Researcher: The target is a PDZ domain-containing protein from Trichonephila inaurata madagascariensis.

Target sequence: MAFQRPFLISLKRSDSSNRWGFGINGGKDYGEPIRVQSVIDDSLAEKSGLREGDEIIQVGRVNVQDLNLGQVHELLARCGNKIEMFIVR

Starting nanobody: QVQLQESGGGLVQAGGSLRLSCAASAALSDNYFYGWYRQAPGKERAAAAAAYKSTMRWAADSVKGRFTISRDNAKNTVYLQMNSLKPEDTAVYYCAAWLSPSDEDDYWGQGTQVTVSS

The predicted pose of the binder on its target:
């Protein structure tokens, strides 16, 4: 039996042009949590332990549970070369 | 091997408060998440609240604003303060400690029964 619990995911890159390798969907405007839609094989995201289906609950110091998808994209873009996220799996 | 031991469960009237304790047999590094799960009759075990580095990082919608986690590092003990209890909070409560998703070292307590009567 699996059950949800939070984890800390840390991503770091040397250059902002290097893609993280994950996509997200959901958001408050769709009535759905923000979830990792995809993780590219062998990407920085996969190596960090991020998995398809993870719900993102916090990026940096900002809780994202009441944000629209576009707002979360902006938040991720502002993180630069280091992202710390709390996810629930 | 670290062991977790819950205490503080029991019978309480709706609207009341209860504090659960989770004592660890040895100190765990501050890189561990710690949290409380519960299993109501006929339901799967589900996370109620979890903390990391002395801050609650997640709580189920059903308990937000009513449950808080605190820690006494000197006693290797984590607490769950439950306020404004409802009959729906009736469950066996488990404490747990874990690391990152790539680490399989999980520690669990045996559970303590909380019963909330009307």

Modeller: All structures and outcomes here come from computer predictions of the interface, and none is confirmed by experiment.

Researcher: Numbering each chain sequentially, what do Tyr52His and Arg57Ile do together in the binder's CDR2?

Modeller: The variant comes out behind the starting design, our reference, in the prediction. Tyr52 lies against the target's Leu8 and Phe86, and Arg57 also meets Phe86. A smaller, more polar histidine may cover these hydrophobic strand residues less well, but the variant has no reliable placement, and neither swap can be singled out.

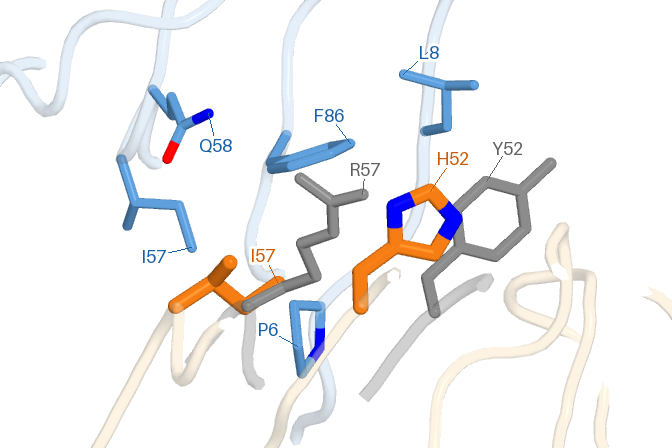
Tyr52His and Arg57Ile near the target's Leu8 and Phe86, with old side chains gray, new ones orange and target residues blue. These views use one predicted model apiece and draw its polar contacts as dashes; the text goes by what most predictions agree on, which may be fewer bonds.

Researcher: What about Trp58Tyr in CDR2 with Ser100Thr in CDR3?

Modeller: Predicted binding is reduced. Trp58 covers the target's Pro6, Ile57 and Val88, while Ser100 only grazes Phe7. Tyrosine may be too small for that hydrophobic patch, though the pose is uncertain and the threonine could also contribute.

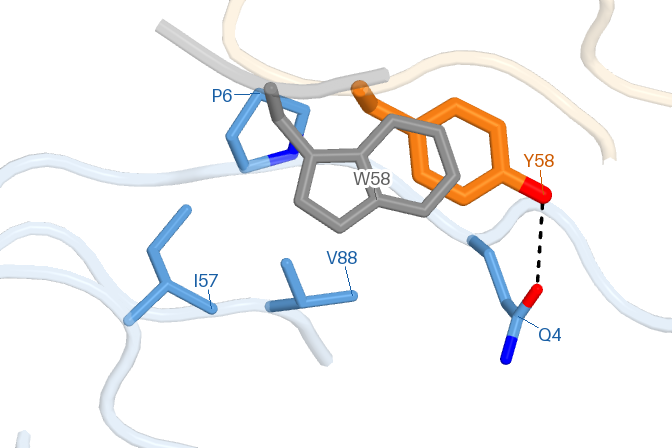
Trp58Tyr with the target's Pro6, Ile57 and Val88.

Researcher: And Trp98Asn alone, in CDR3?

Modeller: That is far less likely to bind, by the model. Trp98 rests against the target's Arg5, Pro6 and Phe7 and hydrogen-bonds to the Pro6 backbone. With asparagine, no dependable pose emerges. It can form hydrogen bonds, but presumably lacks the ring's reach and surface.

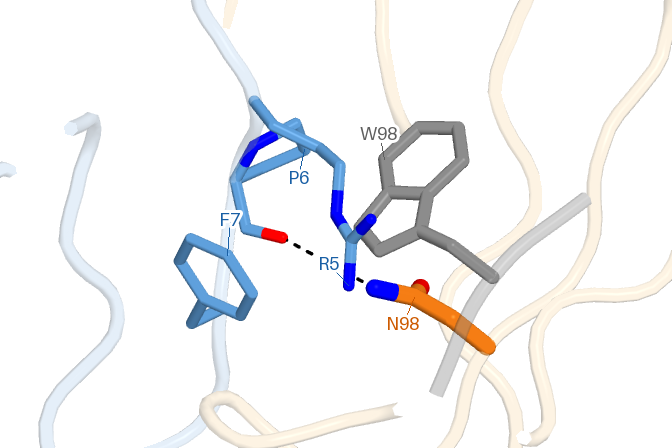
Trp98Asn with the target's Arg5, Pro6 and Phe7.

Researcher: How does Arg57Val fare with Pro101Leu, in CDR3?

Modeller: The pair is predicted to bind more weakly. In the reference, Arg57 touches the target's Phe86, and Pro101 nestles against Phe7, Ile9 and Arg89. Leucine adds bulk and frees the loop's backbone, but the variant's placement is too uncertain to show whether that matters.

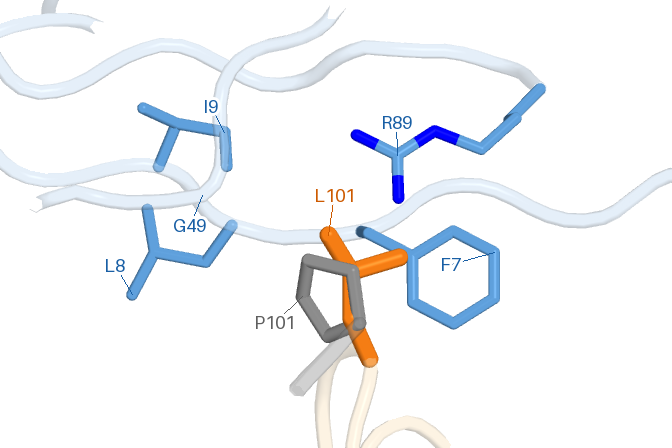
Pro101Leu with the target's Phe7, Ile9 and Arg89.

Researcher: Suppose Phe33Tyr, in CDR1, accompanies Pro101Lys.

Modeller: Predicted binding is much weaker. Phe33 sits among the target's Pro6, Phe7, Leu8 and Phe86. The swaps could put a hydroxyl into that nonpolar cluster and a positive charge near the target's Arg89. Either might be costly, and there is no trustworthy pose to check.

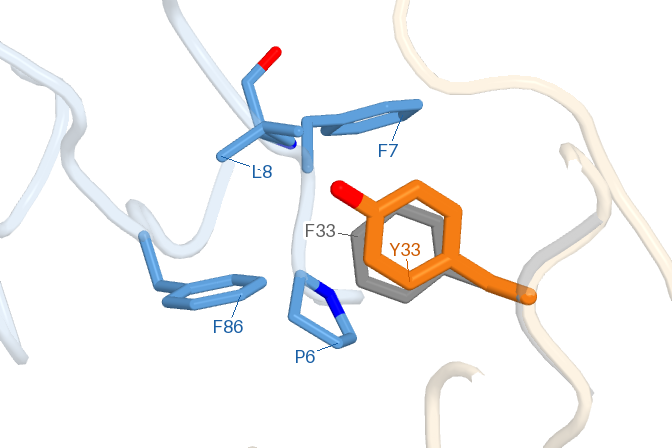
Phe33Tyr, laid onto the earlier design's pose, with the target's Pro6, Phe7, Leu8 and Phe86.

Researcher: What happens with Phe33Asn plus Asp106Gly, in CDR3?

Modeller: It falls far behind in the prediction. The swaps remove both the ring in that cluster and the acid that forms a salt bridge with the target's Arg5. The model cannot place this binder with confidence, and the two effects cannot be separated.

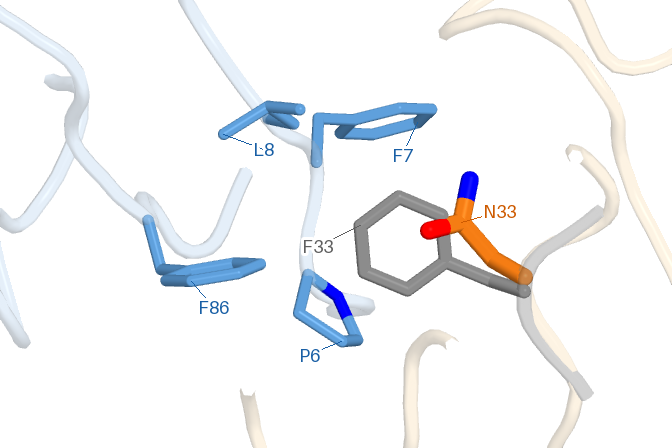
Phe33Asn, laid onto the earlier design's pose, with the target's Pro6, Phe7, Leu8 and Phe86.

Researcher: And Phe33Tyr by itself?

Modeller: Predicted binding is sharply reduced, again without a reliable pose. One added hydroxyl is therefore enough, even without Lys101. The space among the target's Pro6, Phe7, Leu8 and Phe86 may offer it neither room nor a hydrogen-bonding partner.

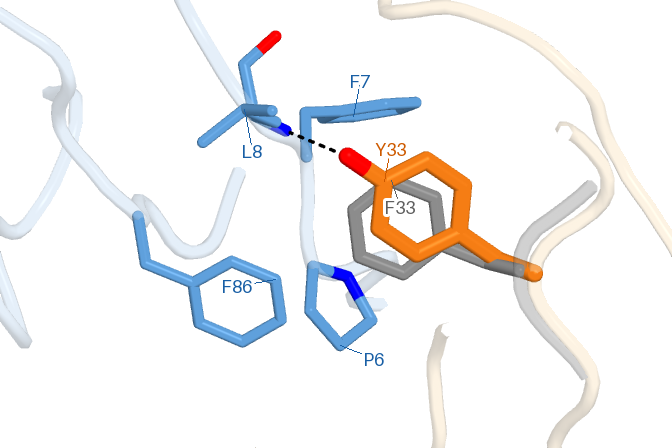
Phe33Tyr with the target's Pro6, Phe7, Leu8 and Phe86.

Researcher: What does Leu99Lys do in CDR3?

Modeller: It comes out far ahead in the prediction and becomes the reference. Leu99 only brushes the target's Phe7, and Lys99 has no consistent target contact, so local contacts don't explain the gain. In CDR2, Thr55 gains a backbone hydrogen bond to the target's Gln58 and contact with Phe86, Met56 meets Pro6, and Arg57 leaves Phe86. Lysine may suit an exposed position and indirectly help the binder settle.

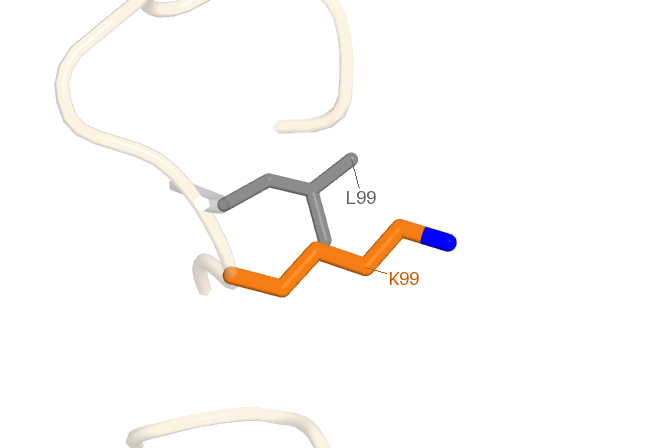
Leu99Lys, with no target residue close enough to be drawn.

Researcher: With Lys99 carried forward, what about Tyr52Ser?

Modeller: This variant is predicted to bind much more weakly. Tyrosine spans the target's Leu8 and Phe86, whereas serine scarcely reaches Leu8. The binder's Thr55 loses Gln58 and Phe86, and Met56 loses Gln58, suggesting that the ring also helps seat the rest of CDR2.

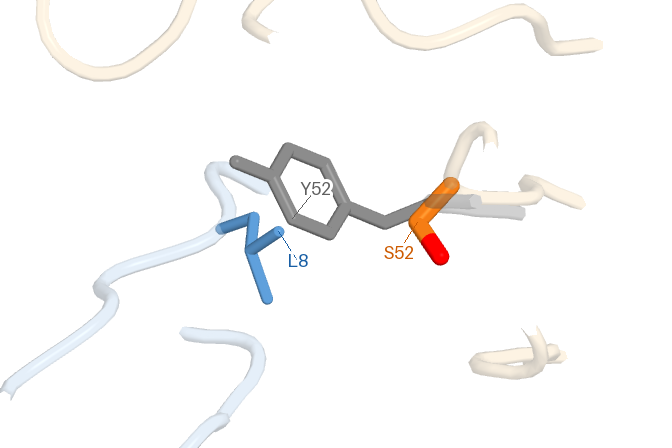
Tyr52Ser, with the old binder laid onto the new pose, beside the target's Leu8.

Researcher: How about Trp98Gln?

Modeller: By the model, it is less likely to bind. Trp98 now leans on the target's Arg5 and hydrogen-bonds to the Pro6 backbone, and glutamine sustains neither interaction. The pose shifts, giving the binder's Lys53 a salt bridge with the target's Glu84 but costing Thr55 its hold on Gln58 and Phe86. As with asparagine, an amide seems a poor substitute for the ring.

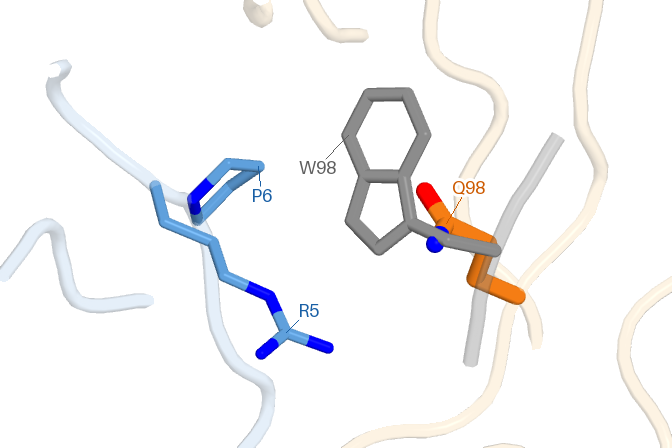
Trp98Gln with the target's Arg5 and Pro6.

Researcher: And Asp106Phe?

Modeller: Predicted binding is weaker. The salt bridge with the target's Arg5 gives way to a ring lying against Phe3 and Arg5. The binder's Tyr37 trades its Arg5 contact for a hydrogen bond to the Gln4 backbone, and Thr55 loses Gln58 and Phe86. The added packing apparently doesn't compensate for the lost charge pair and the rearrangement.

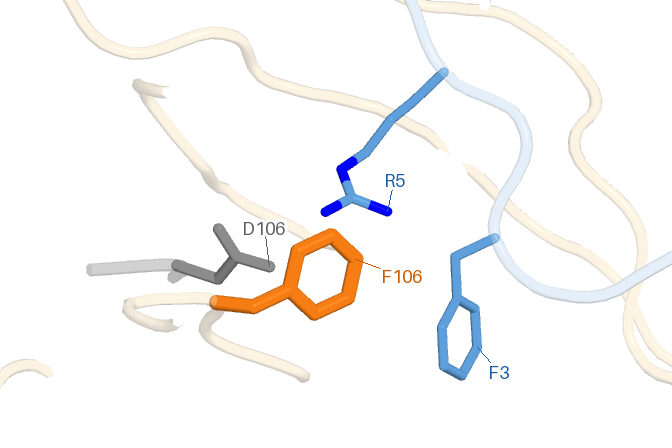
Asp106Phe with the target's Phe3 and Arg5.

Researcher: What comes of Phe33Leu with Pro101Gly?

Modeller: The prediction puts it far behind the reference. Leu33 keeps the target's Phe86 but loses Pro6, Phe7 and Leu8, and Gly101 hardly meets Phe7, where proline sat. The binder's Ser100 also loses its backbone hydrogen bond to Arg5. An underfilled cluster and a looser loop could each contribute.

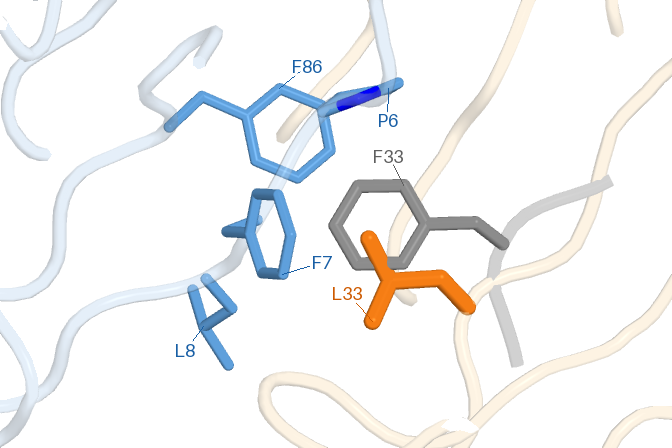
Phe33Leu with the target's Pro6, Phe7, Leu8 and Phe86.

Researcher: And Phe33Arg?

Modeller: The model finds it much less likely to bind and offers no dependable pose. Arginine replaces the ring among the target's Pro6, Phe7, Leu8 and Phe86, where burying a charge is probably expensive.

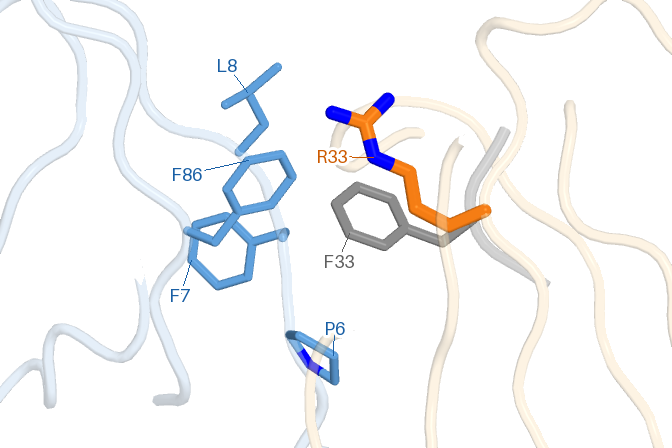
Phe33Arg, laid onto the earlier design's pose, with the target's Pro6, Phe7, Leu8 and Phe86.

Researcher: What about Ala50Ser in CDR2, together with Asp106Glu?

Modeller: Predicted binding is reduced. Ser50 still touches the target's Pro6, and Glu106 keeps the Arg5 salt bridge, so those contacts don't explain it. CDR2 rearranges, however: Arg57 takes up Pro6, Gln58 and Phe86, while Thr55 loses Gln58 and Phe86, and Met56 loses Pro6. Either the added hydroxyl or the longer acid might disturb the fit.

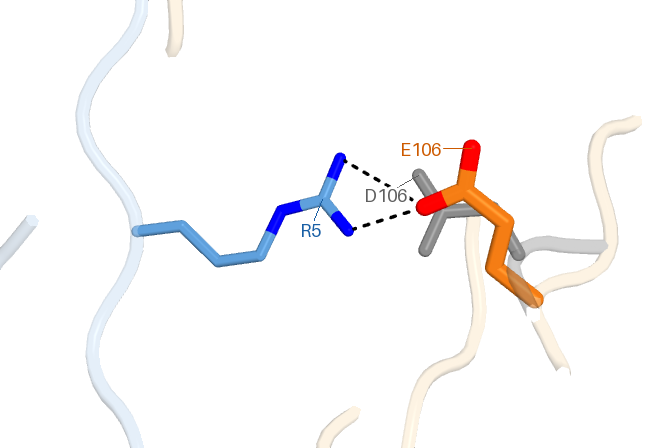
Asp106Glu, with the old binder laid onto the new pose, beside the target's Arg5.

Researcher: How do Trp98Tyr and Pro101Ala fare together?

Modeller: They are predicted to bind more tightly, and both join Lys99 in the reference. Tyr98 keeps the contact with the target's Arg5 and the hydrogen bond to the Pro6 backbone, and also rests against Pro6. Ala101 meets Phe7, as proline did. Unlike the amides, tyrosine retains an aromatic face, which may suit this spot, but neither swap can be credited alone.

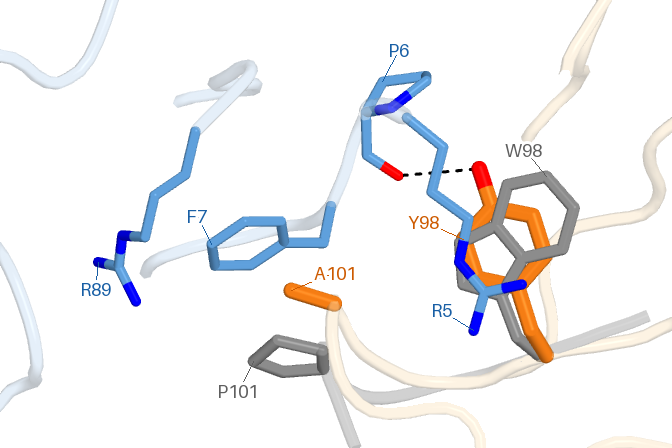
Trp98Tyr and Pro101Ala with the target's Arg5, Pro6, Phe7 and Arg89.

Researcher: On that reference, what does Phe33Ile do?

Modeller: Predicted binding is far weaker. Isoleucine keeps the target's Phe7 and Phe86 but loses Pro6 and Leu8, and the binder's Thr55 comes away from Phe86. Being hydrophobic seems insufficient here without phenylalanine's size and flat shape.

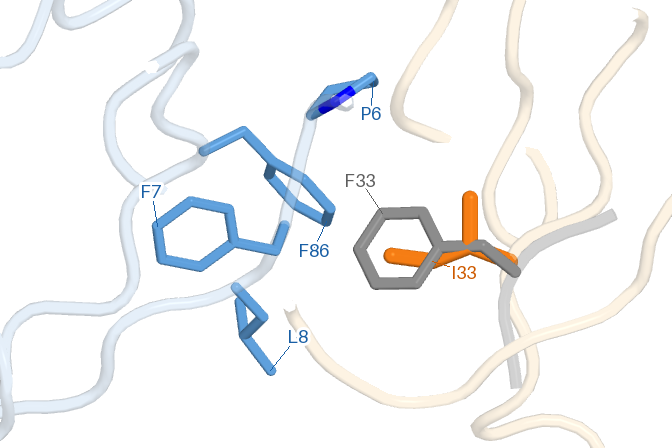
Phe33Ile with the target's Pro6, Phe7, Leu8 and Phe86.

Researcher: Which design is best overall?

Modeller: The one carrying Trp98Tyr, Leu99Lys and Pro101Ala. It comes out far ahead of the start in the prediction, with a confidently modelled interface.

Final sequence: QVQLQESGGGLVQAGGSLRLSCAASAALSDNYFYGWYRQAPGKERAAAAAAYKSTMRWAADSVKGRFTISRDNAKNTVYLQMNSLKPEDTAVYYCAAYKSASDEDDYWGQGTQVTVSS

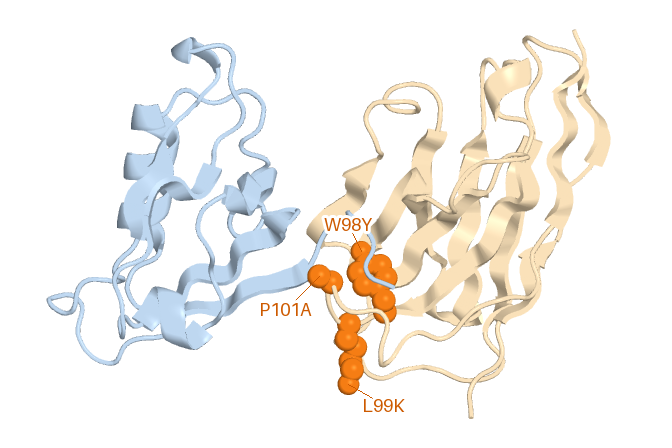
The final complex, with the target pale blue, the binder pale orange and side chains that differ from the start as orange spheres.

Researcher: So what does this target want from a binder?

Modeller: The predictions favor aromatic cover for its N-terminal segment and neighbouring strands. The binder's Phe33 is the clearest preference, fitting among Pro6, Phe7, Leu8 and Phe86. Tyr52 covers Leu8 and Phe86, and Trp58 covers Pro6, Ile57 and Val88, though Trp58 is only changed alongside another swap. Framework residues Tyr37, Arg45 and Trp108 meet the target's Phe3.

Around the target's Arg5 and Pro6, they favor a hydrogen-bonding aromatic at binder position 98 and aspartate at 106. Lysine is preferred to leucine at 99, and alanine works at 101 alongside Tyr98. They disfavor polar, charged or branched replacements for Phe33, serine at 52, amides at 98 and phenylalanine at 106. Losing the binder's Thr55 contacts with Gln58 and Phe86 repeatedly accompanies weaker predicted binding, even when new contacts form elsewhere.